User: A methionine sits on a strand in the middle of this site on deoxyuridine 5'-triphosphate nucleotidohydrolase from Araneidae. How does my nanobody meet it?

Target: MVGRINFCKTILNAQIPTRSTEDSVGYDLFTPYEVSINPEEKQKEIDTGIAMEMNGKYFGYIRSKSRLAKNNPDLFLKAGVVDPGYRGSIKVLLHNKGQTTIMFNAGDAIAQLLFIPVYLPELIEVSKIDNETQRGTRGFGQVYYDYIQK

Starting nanobody: QVQLVESGGGLVQAGGSLRLACIASGRTFSEYLMAWFRQAPGKEREFVAAIGRSGDNAYYGESVKGRFTISRDNAKNTVYLQMNRLKPEDTAVYFCAAQVFSGALRISPENLRFWGQGTQVTVSS

Structure prediction before any mutation:
Amino acid sequence: MVGRINFCKTILNAQIPTRSTEDSVGYDLFTPYEVSINPEEKQKEIDTGIAMEMNGKYFGYIRSKSRLAKNNPDLFLKAGVVDPGYRGSIKVLLHNKGQTTIMFNAGDAIAQLLFIPVYLPELIEVSKIDNETQRGTRGFGQVYYDYIQK
Amino acid sequence: QVQLVESGGGLVQAGGSLRLACIASGRTFSEYLMAWFRQAPGKEREFVAAIGRSGDNAYYGESVKGRFTISRDNAKNTVYLQMNRLKPEDTAVYFCAAQVFSGALRISPENLRFWGQGTQVTVSS
């Protein structure tokens, strides 16, 4: 059975997220109004005008759209985790690192929203970690170094 | 497709005012972002002002903010640039430009497809 997530509009002309195809994993997030992002504007907050009633062990993950990112290499999305208990209007934060103003029309897709299951174990502090594994305390390529020291 | 014709340029004394108009012909004007750019001799085209499709939101270059006002009349397919408190530094050819877009638009000359032929504004001291 496919789950349901309730959405409501907090701005009159807002659009509920949609997938562009049945195979897409992301649901488009739209701006309900015209947006301009000035050169070097670090945190343009865009209110999508929608809120969601997300339940369970999921989080909302706001990410760039591939074509938007490709066509606008100086436009960056910031902060993208939406906790399942958040009931406020969903905001998208954009950073224009370029030297020209970037515009969106009302109704343009500005990001995408993914629903990702998350593992939430109890975290227990201990004084020592058992490092009797193949990897041990090795990180960032040290497996190769250990191999050649033999 | 759209064709753009500017008018209203001319000679004006410093401190004076001038109103440019740009009349669009062709397909639906109300779908276009409209912009004004200017180019002084030997310089690159400089952004002056832009206005969204509805006319509700206007954006200005730093050098003209507070002195120039862009507006549009979608019923007459016309965009206007009211230029007040003109300075000799405002002397340039003023171009009207238009773009239909979906998704982000960077407002720079290479991203605007339709251009008028320009109108000369000369501000004497």

Expert: Every structure and effect on binding here comes from computational prediction, not measurement. With each chain numbered sequentially, that methionine is target M103. Binder L33, Y59, F101 and I107 surround it, while the CDR3 backbone hydrogen-bonds along its strand. Substitutions are always in the binder, and each variant is compared with the parent, the best design so far.

User: In CDR3, F101 touches target M103, F104 and N105, and L105 pairs backbones with target M103. How does F101Y+L105E affect the favourability of binding?

Expert: Predicted favourability drops sharply, and no reliable binding pose emerges. Added polarity may suit this greasy patch poorly, though neither substitution is isolated.

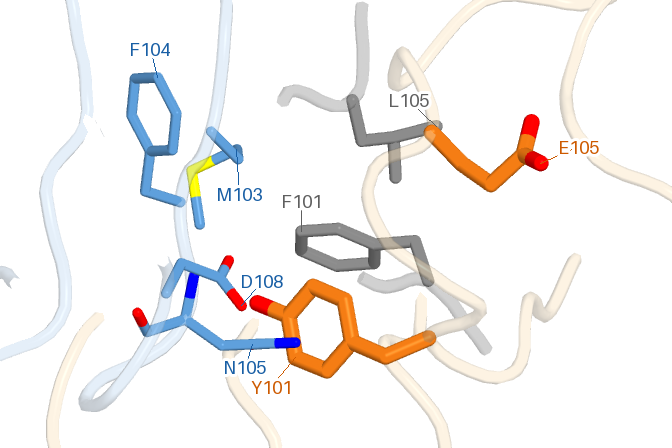
F101Y+L105E laid onto the parent's pose near target M103, F104 and N105, with old side chains gray, new ones orange and target residues blue. Here and below, any dashes link polar atoms that lie close in one sampled model; a bond that most other predictions lack is treated as absent in the text.

User: The backbone of CDR3's G103 hydrogen-bonds to target D108. How does G103H compare with the parent in affinity?

Expert: It is predicted to fall far short, with no dependable placement. The loop may need glycine's small size or unusual backbone angles.

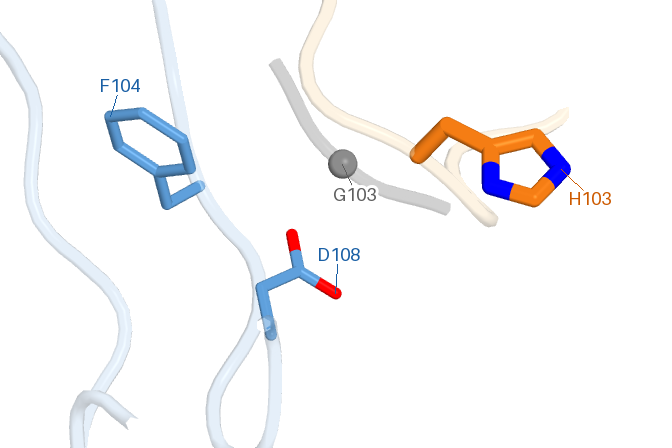
G103H beside target F104 and D108.

User: G52N+G103T changes that glycine and one in CDR2 that grazes target E34. Is it a downgrade?

Expert: Yes, a large predicted downgrade, leaving the pose uncertain. This fits a need for glycine at binder position 103, although G52N may contribute.

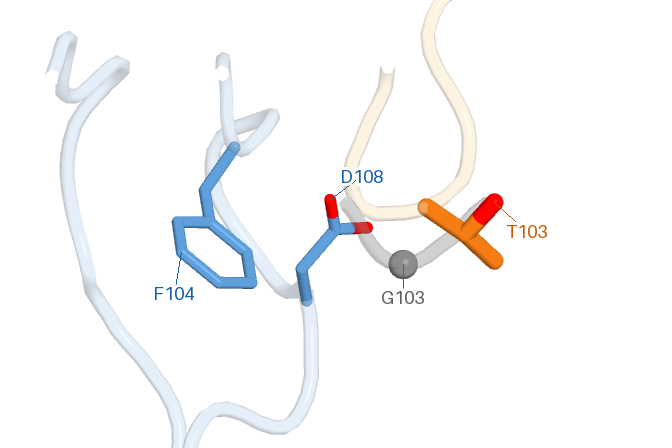
G103T beside target F104 and D108.

User: In CDR3, S102 skims target D108, while I107 pairs backbones with target T101 and touches target M103. Is S102H+I107Y a gain, loss or wash?

Expert: A heavy computed loss. The contacts cannot be trusted, but either new ring could crowd the loop against the target.

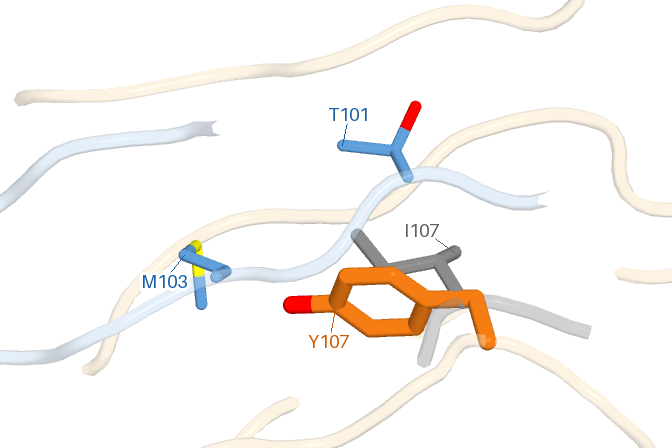
I107Y beside target T101 and M103.

User: L105 has its backbone bond to target M103, and neighbouring R106 rests on target I102. Should I expect L105I+R106Y to boost binding?

Expert: No, expect a steep decline, with no settled pose. Branching near the backbone or replacing flexible arginine with a ring might disturb the strand pairing.

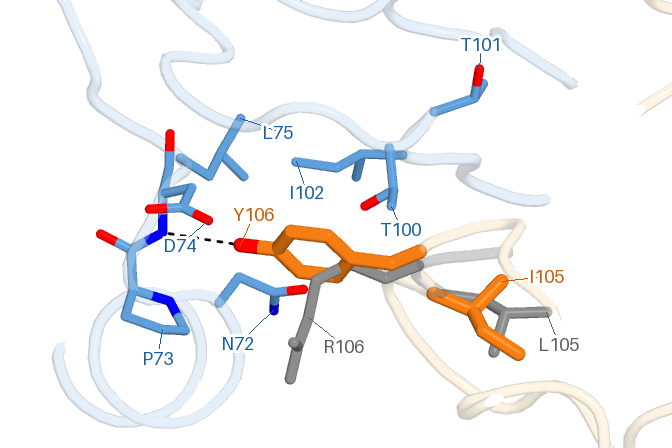
L105I+R106Y near target N72, T101 and I102.

User: CDR2's R53 bonds through its backbone to target E34 and, like binder F101, touches target N105. Does binding go down after R53Y+F101Y?

Expert: Yes, predicted binding goes far down, and the placement is unreliable. Both variants containing F101Y fare badly, making its hydroxyl suspect, but it never appears alone.

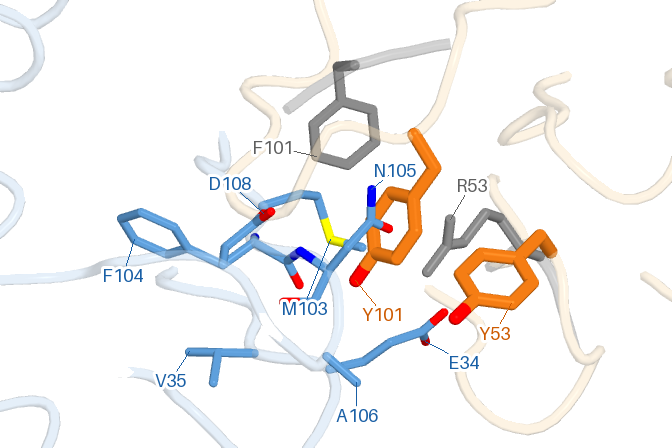
R53Y+F101Y laid onto the parent's pose near target E34, M103, F104 and N105.

User: CDR3's V100 has no consistent target contact, and R106 lies against target I102. What does V100L+R106K do to the favourability of binding?

Expert: It goes down in the prediction. Lysine still touches target I102 and leucine finds no lasting partner, so the contacts do not explain the decline.

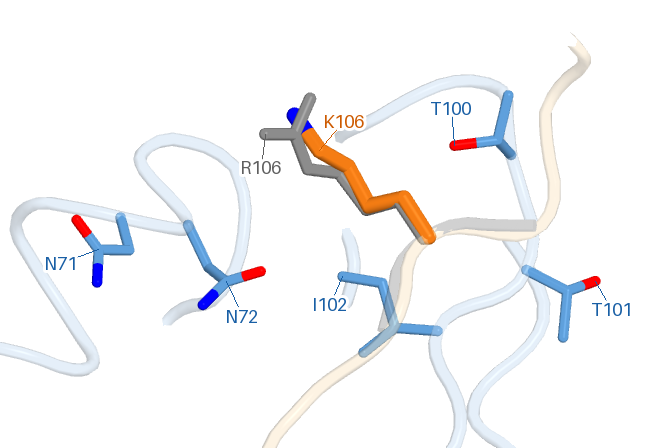
R106K near target N71, N72 and I102.

User: F101 covers target M103 through N105, and S102 brushes target D108. How does F101I+S102A compare in affinity?

Expert: Its modelled affinity is far below the parent's, without a credible pose. Isoleucine may not replace the ring's broad surface, though losing serine could also matter.

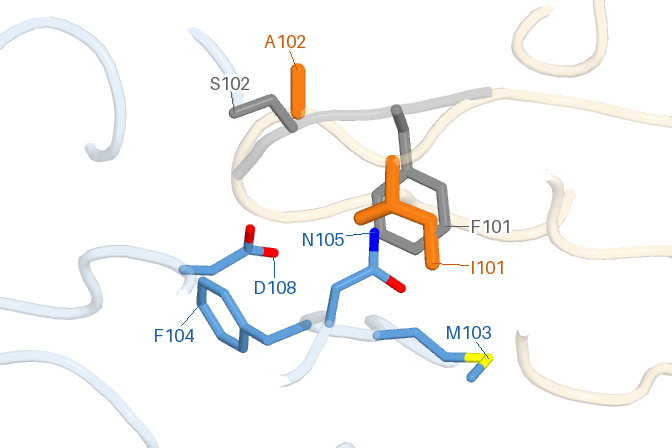
F101I+S102A near target M103, F104, N105 and D108.

User: In CDR2, S54 just reaches target E34, and Y59 lies against target S36 and M103. Should S54G+Y59F count as a downgrade?

Expert: No, it is a predicted upgrade and becomes the parent. Binder G54 makes a backbone hydrogen bond to target E34, and F59 adds contact with target T101. Binder N57 trades a hydrogen bond to target E34 for one to target S36. Losing the hydroxyl may let the ring settle better, but either substitution could be responsible.

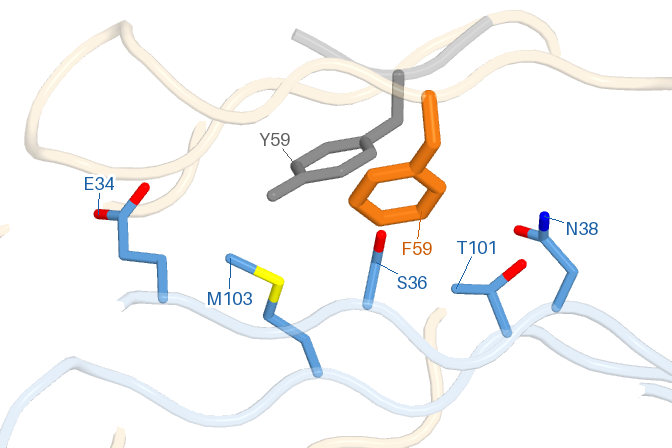
Y59F near target S36, T101 and M103.

User: G54 now has that backbone bond, while CDR3's R113 makes no regular target contact. Quick check on G54S+R113A: gain, loss or wash?

Expert: A computed gain, and both substitutions carry forward. The restored serine keeps the backbone bond and adds another hydrogen bond to target E34, whose carboxylate suits a hydroxyl donor. Glycine therefore seems unnecessary here, although R113A could be helping indirectly.

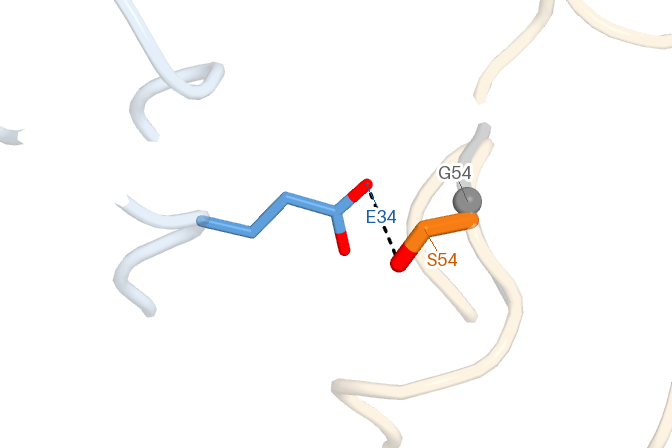
G54S beside target E34.

User: In this parent, F59 touches target S36 and T101, and I107 both touches and pairs backbones with target T101. Is F59Y+I107V likely to boost binding?

Expert: No, expect a large decline. The backbone bond survives, but both side chains exchange their packing against target T101 for target M103. That suggests nonpolar cover over the threonine is valuable.

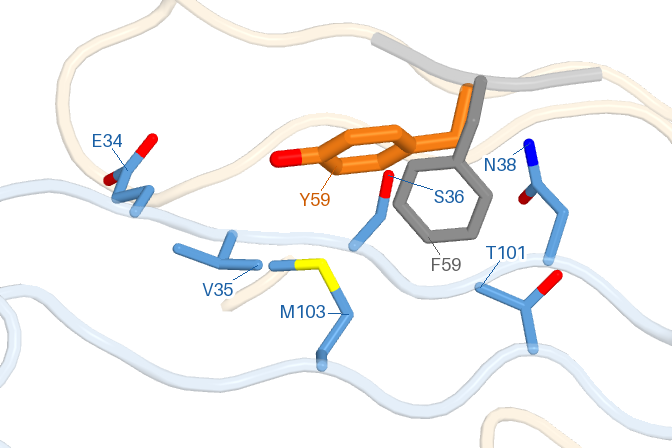
F59Y near target S36, T101 and M103.

User: CDR2's N57 leans on target E34, hydrogen-bonding to its backbone and to target S36. After N57H, does binding go down?

Expert: No, predicted binding goes up, making this the parent. Histidine lies against target E34, V35, S36 and M103. It gives up the bond to target E34 but bonds to both backbone and side chain of target S36. The ring probably helps by widening the contact while remaining polar.

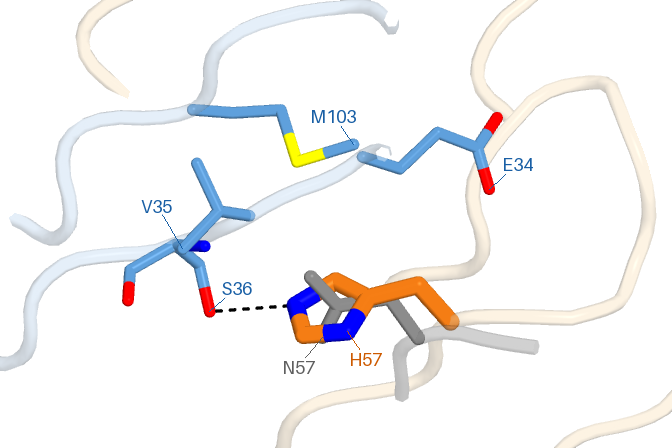
N57H near target E34, V35, S36 and M103.

User: L105 pairs with the backbone of target M103, and CDR3's S108 only grazes target T100. How does L105Y+S108T affect the favourability of binding?

Expert: It falls steeply in the prediction, and no convincing pose remains. All the variants replacing L105 fare badly, so leucine may support the loop's shape, but each carries another substitution.

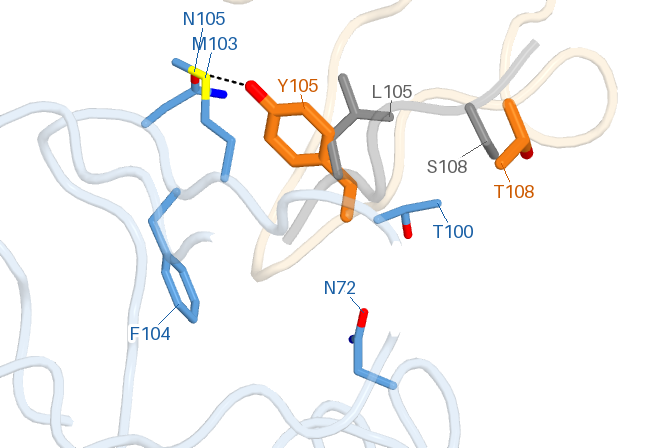
L105Y+S108T near target T100, M103 and F104.

User: CDR3's A104 touches target F104, and I107 sits against target T101 and M103. How does A104M+I107L compare with the parent in affinity?

Expert: It is predicted to fall far short. Methionine additionally reaches target L68, N72 and I102, leucine keeps isoleucine's contacts, and binder F47 and F59 gain packing. However, binder S54 loses its bonds to target E34, and binder R53 leaves target N105. The extra bulk may shift the nanobody at the expense of those CDR2 contacts.

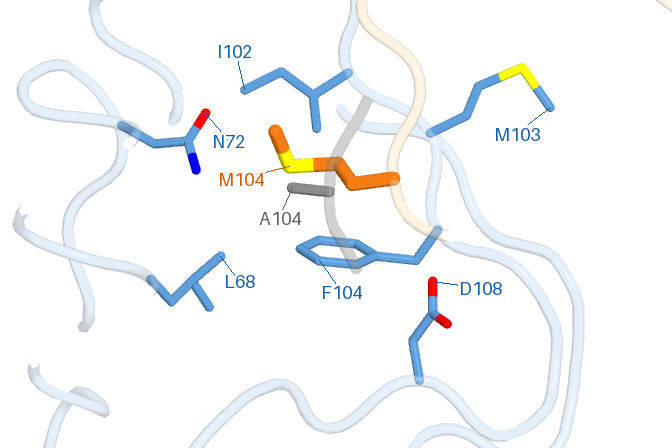
A104M near target L68, N72, I102 and F104.

User: S54 hydrogen-bonds to target E34, and G103 to target D108. Is S54R+G103R a downgrade?

Expert: Yes, a severe one as modelled. Binder R54 keeps only the backbone bond, binder R103 lands near target R67, and binder I107 stops packing against target T101. Charge repulsion may contribute, but the histidine and threonine variants also fare badly at binder position 103, suggesting that losing glycine is itself costly.

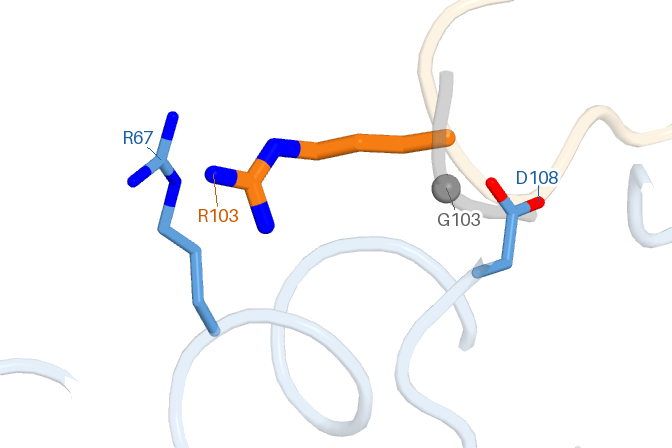
G103R near target R67 and D108.

User: Which design comes out best, and what does this target want?

Expert: The best carries N57H+Y59F+R113A, with a confidently modelled interface and far better predicted binding than the start.

Its sequence: QVQLVESGGGLVQAGGSLRLACIASGRTFSEYLMAWFRQAPGKEREFVAAIGRSGDHAFYGESVKGRFTISRDNAKNTVYLQMNRLKPEDTAVYFCAAQVFSGALRISPENLAFWGQGTQVTVSS

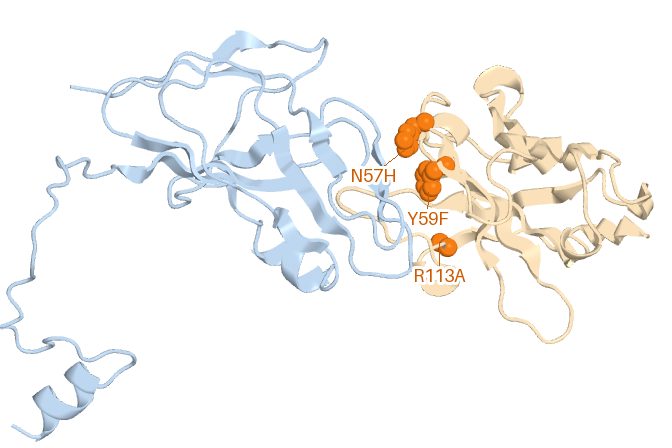
The whole final complex, with the target pale blue, the binder pale orange and side chains that differ from the start as orange spheres.

The predictions favor surrounding target M103 with nonpolar binder side chains at L33, F59, F101 and I107, with F59 and I107 also covering target T101. In CDR2, they favor a small hydrogen-bond donor at position 54 for target E34 and a polar ring at 57 for target S36. N57H is the only gain traced to a single substitution.

In CDR3, they favor keeping the backbone bonds from L105 and I107 to target M103 and T101, with glycine at binder position 103 and a small residue at 104. Arginine stays at binder position 106, where in the final model it hydrogen-bonds to target N71 and N72. The predictions argue against extra bulk or polarity along this loop, positive charge near target R67, and added packing that costs the hydrogen bonds to target E34.